The starting design is a 115-residue nanobody that lies across the β-strands of its target, an Rv3235 family protein from Nocardiaceae, using all three CDRs and part of its framework. The structures and binding effects described here are model predictions, and experiments might show something different.

Target: MTPGERQASDDAQRGAEHALRLILEVLDRRRATARLGGLFTPTVVESLKTLVNSQPPGQSLGTASLRRVHVSRCAKNSAEVFGTYARGPRIFAVAARLEYRKTARHSGWTVTSVRIR

Starting nanobody: QVQLQESGGGLVQPGGSLRLSCAASGSISSEALLGWYRQPPGKQREWVATIIESDFPFYADSVKGRFAISRDNAKNTVYLQMNDLKPEDTAVYYCNAYQNGKSSWGQGTQVTVSS

Folding the sequences together gives this model.
Amino acid sequence: MTPGERQASDDAQRGAEHALRLILEVLDRRRATARLGGLFTPTVVESLKTLVNSQPPGQSLGTASLRRVHVSRCAKNSAEVFGTYARGPRIFAVAARLEYRKTARHSGWTVTSVRIR
Amino acid sequence: QVQLQESGGGLVQPGGSLRLSCAASGSISSEALLGWYRQPPGKQREWVATIIESDFPFYADSVKGRFAISRDNAKNTVYLQMNDLKPEDTAVYYCNAYQNGKSSWGQGTQVTVSS
């Protein structure tokens, strides 16, 4: 792995961890969706609101604690991100899609999909 | 070091089914990500399905409800059951294993869905 590839991999890993942590904070009602900024598409923000209102599995077991985060990049401008988290004694999973977007107002990685298990 | 070998591809009519297999040589952690990706003709490789820790399958929207990923730890193999196949599912399908920050890829198996 070249130094440039290692730097890009490390940056993607940190960005993915940040994105997943924000998602879990929202699901635990420790962060309002209004405080997500431009890191999430409006579609994902609405999906998160729905998930919060519908009580994702294991919510009653306690606060989510992020365990492992994996980033799989199969294209230049997109990544699939997968993580596991614990609530008490149980393990759950989350997946997200990140896309690199360049708009007049913003450029960077944006979460375009979230799935909870 | 893990090596992956796909099998089960072929030519099938729309609406048909295929089951892809990916056998691994070497050890795969129970916490590894095992997944399937595909590269349609003239397009970039795209994610299809991933299973985390044998318990948590995730699917791309384009295949949800039609494809099923599973893992047999005793055989060190991951499967992709593909039902209700459509011409747009035509691609080379690649198996991927991700563990400890490292990806391993198979050589690919061709799936062609032709009316």

Numbering is sequential along each chain and follows no antibody scheme. The nanobody's Leu33, Trp47, Thr50, Ile52 and Phe58 gather around the target's Phe82. Salt bridges flank this cluster: binder Glu31 pairs with target Arg67 and Arg68, Glu53 with Arg67, and Asp61 with Arg115. CDR3 contributes only Tyr98, which rests against the target's His70. Each mutant is built on, and compared with, the best design so far, called the baseline.

## Phe56→Ile

Phe56 in CDR2 covers the target's Ile91, Phe92 and Ala93. Replacing it with isoleucine leaves predicted binding about the same, and the edit is not kept. Ile56 still touches Ala93 and trades the other two for the target's Arg117, so a smaller hydrophobic side chain seems adequate here.

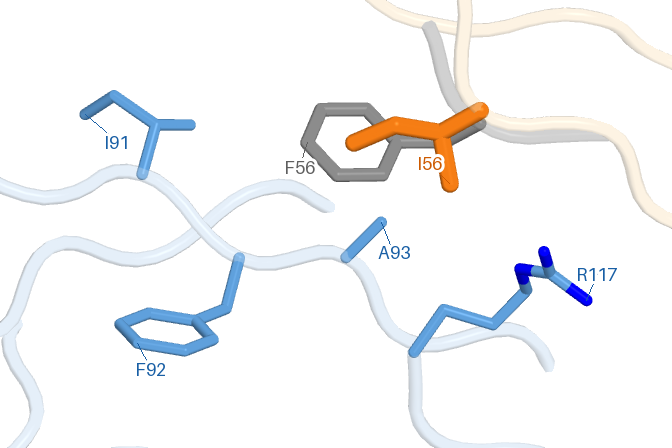
Phe56→Ile, with the old side chain in gray, the new one in orange, and target Ile91, Phe92, Ala93 and Arg117 in blue. Only one of the repeated predictions is pictured each time, with dashes for its possible hydrogen bonds; only those that persist from model to model count as bonds in the text.

## Phe58→Tyr

This edit adds a hydroxyl to a CDR2 ring that sits among the target's Phe82, Ala93, Val94, Ala95, Arg115 and Arg117. The mutant is far less likely to bind, by the model. It cannot be placed reliably on the target, so there are no new contacts to read. The site probably has no room for the hydroxyl, or buries it without a partner.

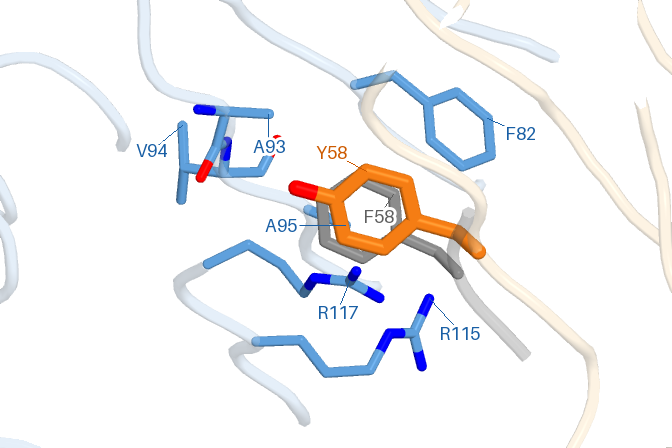
Phe58→Tyr among target Phe82, Ala93, Val94, Ala95, Arg115 and Arg117.

## Tyr98→Asp

Here a short, charged side chain replaces the CDR3 ring that leans on the target's His70. The change is expected to hurt badly. No dependable pose emerges, perhaps because aspartate cannot supply the flat surface that gives CDR3 its only foothold.

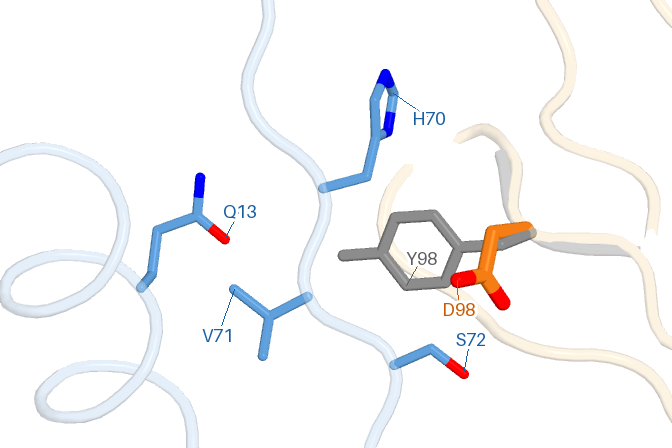
Tyr98→Asp laid onto the baseline pose, near target Gln13, His70, Val71 and Ser72.

## Ile52→Leu + Phe56→Leu + Pro57→Val + Phe58→Tyr

All four edits fall in CDR2. Ile52 touches the target's Phe82, Phe56 covers its Ile91 to Ala93, the Pro57 backbone hydrogen-bonds to its Arg117, and Phe58 fills the site beside Phe82. Together the edits are predicted to impair binding severely, and the starting design remains the baseline. Again the pose is uncertain. Phe58→Tyr does similar damage alone and could account for this, so we learn little about the other three.

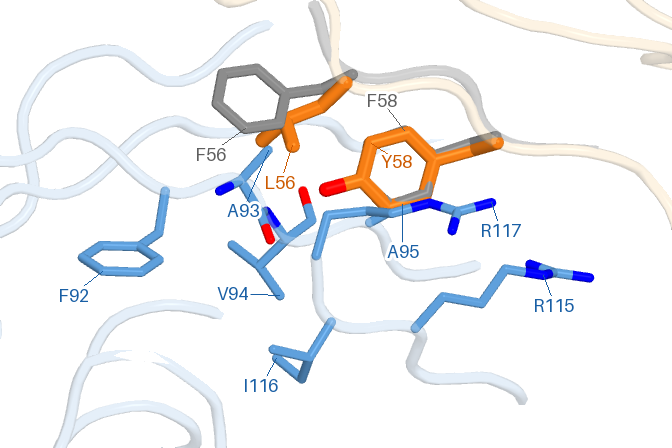
Phe58→Tyr and Phe56→Leu laid onto the baseline pose, with target Phe92 to Ala95 and Arg115 to Arg117.

## Glu31→Phe

Glu31 in CDR1 forms salt bridges with the target's Arg67 and Arg68 and lies along the latter. With phenylalanine here, the nanobody is predicted to bind more tightly, and this mutant becomes the baseline.

Phe31 itself makes no lasting contact. The gains are elsewhere, as binder Ala32 meets target His70 and binder Tyr98 reaches target Ser72. Releasing the salt bridges may let the loops settle more closely against this strand.

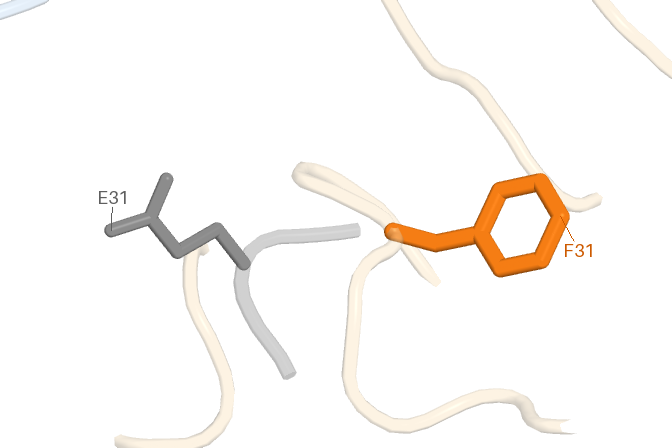
Glu31→Phe, with the old binder laid onto the new pose and no target residue near enough to draw.

## Ile52→Phe

In the new baseline, Ile52 of CDR2 fits against the target's His70, Phe82 and Gly83. Enlarging it to phenylalanine is predicted to weaken binding greatly. The model finds no convincing arrangement for the complex, and the likely trouble is a rigid ring crowding a space that isoleucine already fills.

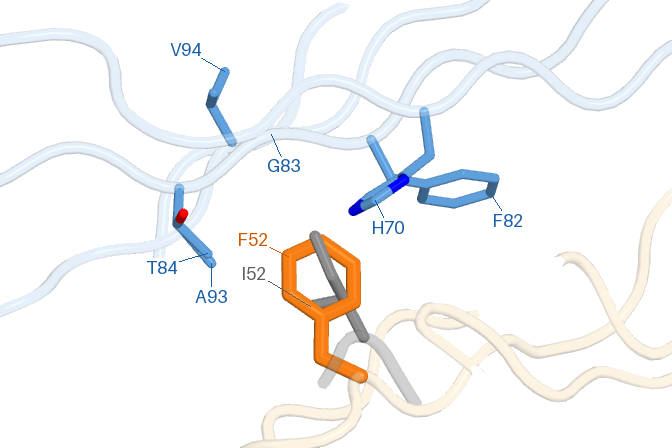
Ile52→Phe beside target His70, Phe82, Gly83, Thr84, Ala93 and Val94.

## Glu53→Trp

The neighboring Glu53 now hydrogen-bonds to the target's His70. A tryptophan in its place makes the nanobody less likely to bind, by the model. The pose changes, with Trp53 against the target's Ala93, Val94, Ala95, Arg115 and Arg117. That patch belongs to binder Phe58 in the baseline, so the new contacts probably come at the cost of a better overall fit.

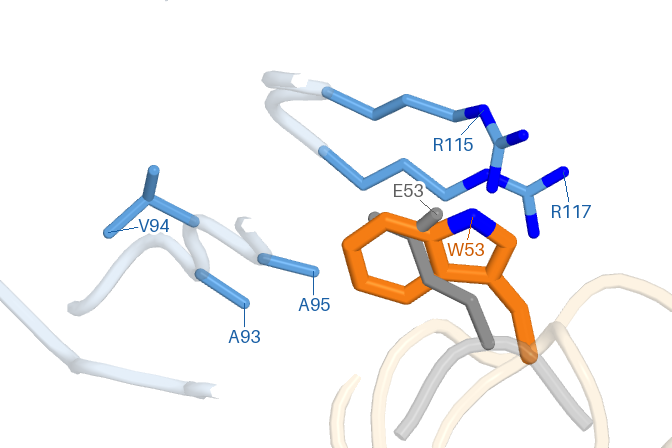
Glu53→Trp, with the old binder laid onto the new pose, near target Ala93 to Ala95, Arg115 and Arg117.

## Gly101→Arg

Gly101 in CDR3 has no regular contact with the target. Arginine here is expected to help, and it joins Phe31 in the baseline. The long side chain reaches a target helix, forming a salt bridge with Asp10 and lying against Gln13, while the binder's Arg45 regains contact with target Cys74. The benefit plausibly comes from extending the interface to an acidic surface beyond glycine's reach.

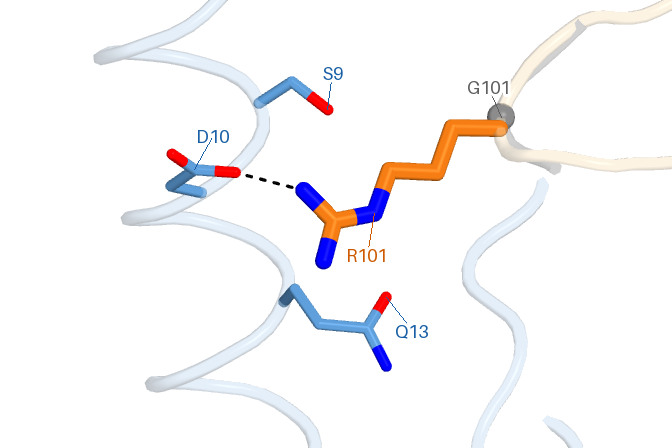
Gly101→Arg with target Ser9, Asp10 and Gln13.

## Tyr98→His

By now Tyr98 of CDR3 lies along the target's His70, Val71 and Ser72 and hydrogen-bonds to the Val71 backbone. Histidine makes no appreciable difference to predicted binding, so tyrosine stays. His98 loses the packing but keeps the hydrogen bond. A smaller polar ring apparently serves where aspartate does not, although aspartate was tried on an earlier baseline.

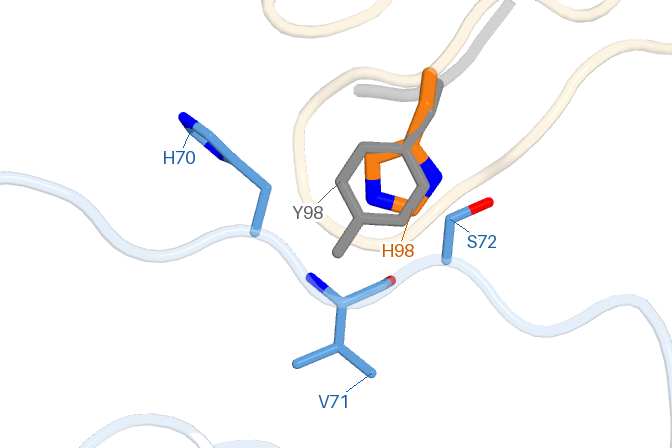
Tyr98→His alongside target His70, Val71 and Ser72.

## Leu33→Ala + Ile52→Leu + Arg101→Tyr + Ser103→Asn

Leu33 in CDR1 and Ile52 in CDR2 both touch the target's His70 and Phe82, and Ile52 also meets its Gly83 and Thr84. In CDR3, Arg101 holds target Asp10 and Gln13, while Ser103 grazes target Ser72. This mutant is predicted to bind far more weakly and is dropped.

Ala33 keeps only His70, Leu52 only Phe82, and Tyr101 only Gln13. Asn103 hydrogen-bonds to Ser72 and the target's Val71 backbone, while binder Tyr98 switches its hydrogen bond from Val71 to Gln13. Thinner central packing and the lost Asp10 salt bridge are reasonable suspects, but no single edit can be blamed.

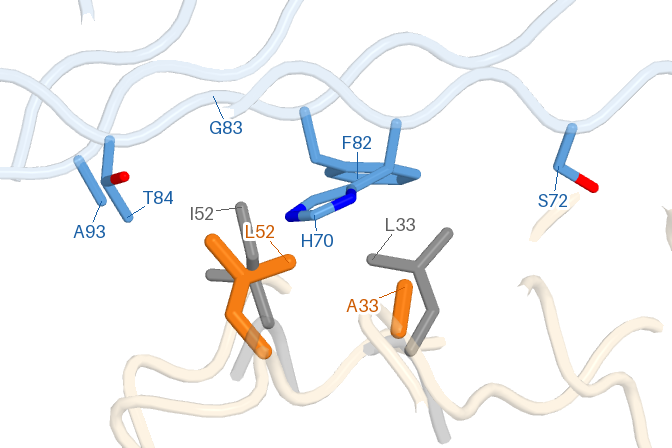
Ile52→Leu and Leu33→Ala with target His70, Ser72, Phe82 to Thr84 and Ala93.

## Tyr59→Arg

Tyr59 in CDR2 hydrogen-bonds through its backbone to the target's Arg115. Arginine at this position is expected to hurt a great deal. Arg59 only brushes Arg115, and although binder Phe31 picks up target Arg68, binder Ala32 and Glu53 lose His70 and binder Trp105 loses Cys74. A positive charge may be unwelcome near Arg115, or the tyrosine may support the loop's shape. Even a backbone contact can depend on its side chain.

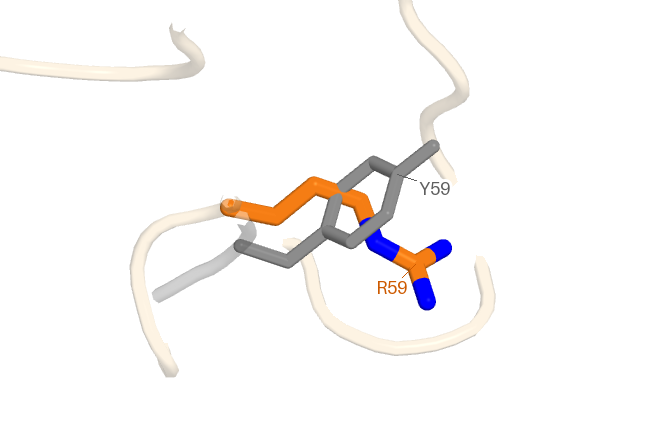
Tyr59→Arg, with no target residue close enough to be drawn.

## Lys102→Arg

Lys102 in CDR3 has no steady partner on the target. Swapping it for arginine is predicted to be about neutral, and the baseline stands. Arg102 finds no lasting contact either, as one might expect when the charge is preserved at the edge of an interface.

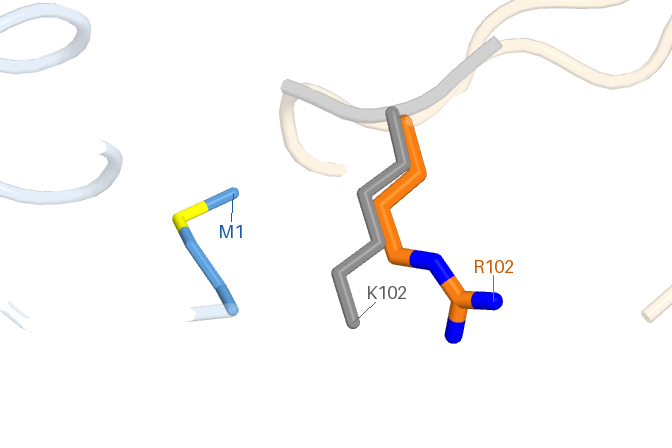
Lys102→Arg with target Met1.

## Asn96→Ile

Asn96, at the base of CDR3, is just within reach of the target's Ser72. Isoleucine is predicted to impair binding. Its own contact is equally slight, so the local picture explains little. Farther off, binder Ala32 and Glu53 let go of target His70 and binder Tyr98 loses its bond to Val71, while Phe31 gains target Arg68. The branched side chain may disturb how the loops sit.

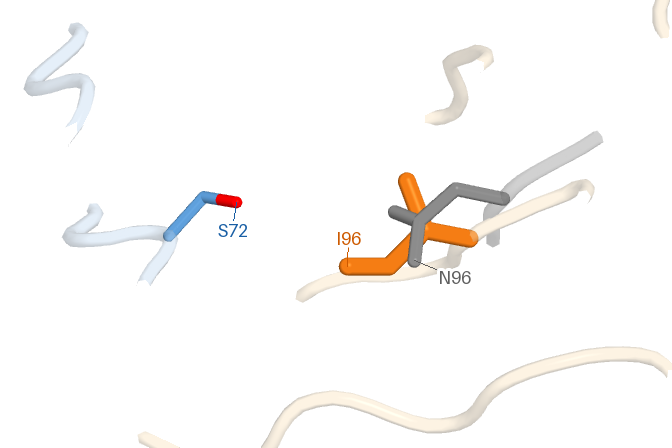
Asn96→Ile next to target Ser72.

## Phe56→Arg

This edit puts a charge where the CDR2 ring covers the target's Ile91, Phe92 and Ala93. By the model, binding becomes less likely. Arg56 hydrogen-bonds to the Ile91 backbone but comes close to the target's Arg90. The nanobody shifts, its Gln44 reaching target Cys74 and Ala75 as its Ala32 and Leu33 leave His70. Since isoleucine is tolerated here, repulsion and lost hydrophobic contact are likelier causes than the missing ring itself.

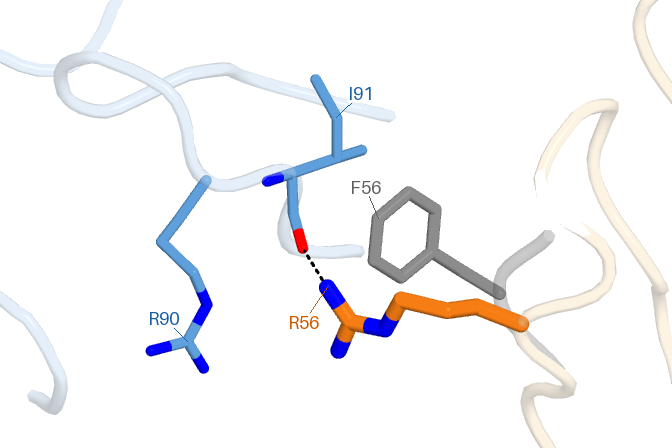
Phe56→Arg, with the old binder laid onto the new pose, near target Arg90 and Ile91.

## Leu33→Ala + Tyr98→His + Lys102→Arg + Ser103→Asn

In the baseline, Leu33 of CDR1 touches the target's His70 and Phe82. In CDR3, Tyr98 runs along target His70 to Ser72, Lys102 is free, and Ser103 skims Ser72. The combination is predicted to improve binding, and all four edits are carried forward.

Asn103 hydrogen-bonds to Ser72 and takes over the bond to the Val71 backbone, while His98 hydrogen-bonds to His70. Ala33 still touches His70, and Arg102 meets the target's Met1, though near the like charge of its Arg6. Binder Phe31 now lies against target Arg68 and bonds to His70 through its backbone. Binder Glu53 trades His70 for a salt bridge with Arg68, and the binder's Ala32 and Tyr37 lose His70 and Ser72, respectively.

The edits at 98 and 102 are each neutral alone, and the other two also appear in a much poorer mutant, so none can claim the credit. They may work together, with smaller residues at 33 and 98 letting hydrogen bonds rearrange along the target strand.

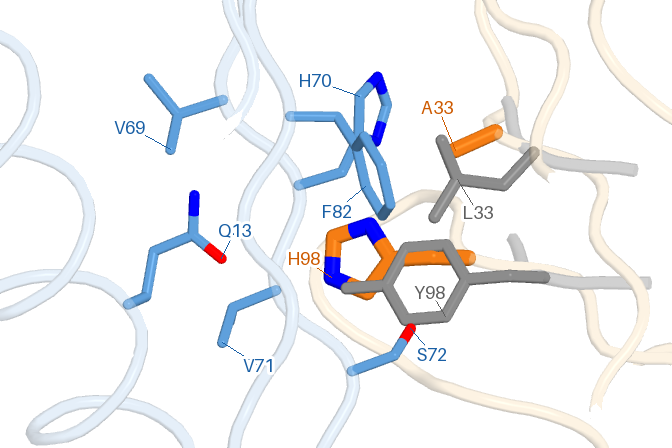
Tyr98→His and Leu33→Ala with target Gln13, Val69 to Ser72 and Phe82.

## Phe56→Ile on the new baseline

Phe56 now touches the target's Arg117 as well as Ile91, Phe92 and Ala93. Isoleucine is again expected to neither help nor hurt, and is not adopted. Ile56 keeps Ala93 and Arg117, while binder Ile52 slips off target Phe82. The remaining hydrophobic contact appears sufficient.

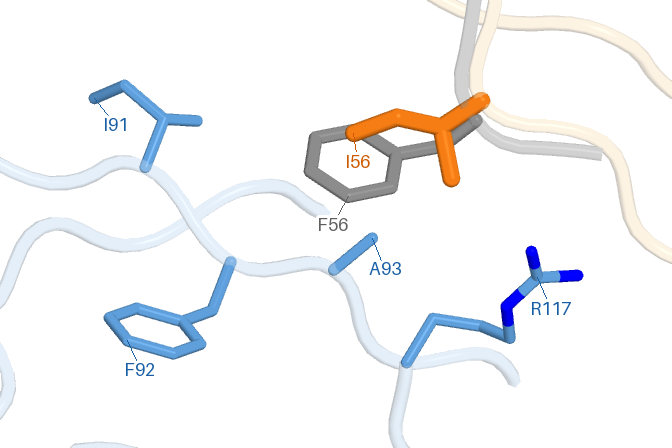
Phe56→Ile with target Ile91, Phe92, Ala93 and Arg117.

## What the target wants

The best design carries Glu31→Phe + Leu33→Ala + Tyr98→His + Gly101→Arg + Lys102→Arg + Ser103→Asn. By the model, it is far more likely to bind than the starting nanobody, and its interface is predicted with confidence.

Final nanobody: QVQLQESGGGLVQPGGSLRLSCAASGSISSFAALGWYRQPPGKQREWVATIIESDFPFYADSVKGRFAISRDNAKNTVYLQMNDLKPEDTAVYYCNAHQNRRNSWGQGTQVTVSS

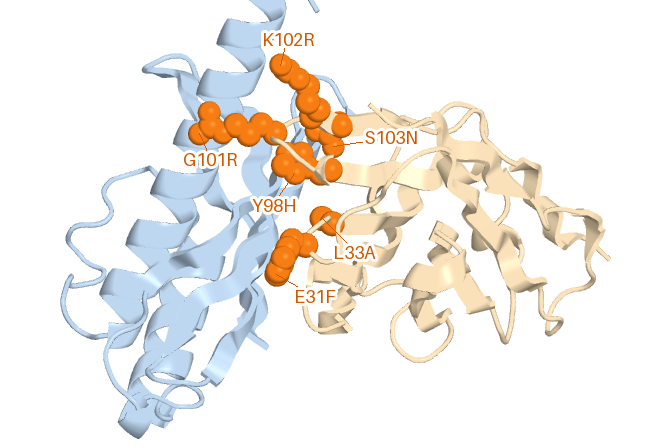
The final complex, with the target in pale blue, the binder in pale orange, and side chains that differ from the start as orange spheres.

The predictions favor a closely fitted hydrophobic center around the target's Phe82 and Ala93 to Ala95. On the binder that means phenylalanine at 58 and isoleucine at 52, backed by Trp47 and Thr50, which were never varied. Position 56 takes either phenylalanine or isoleucine.

Around that center they favor polar partners. In the best design, the binder's His98, Asn103, Asn96 and Phe31 backbone hydrogen-bond along the target's His70 to Ser72, accompanied by a small residue at 33. An arginine at 101 reaches the target helix, where its salt bridge ends up with Glu17 in place of Asp10. Binder Glu53 pairs with target Arg67 and Arg68, and Asp61 with Arg115, yet at 31 phenylalanine is preferred to a salt-bridging glutamate.

The predictions argue against a hydroxyl on the binder's Phe58, large aromatics at 52 or 53, aspartate at 98 and isoleucine at 96. They also disfavor arginine at 56 or 59, where the target already presents arginines of its own.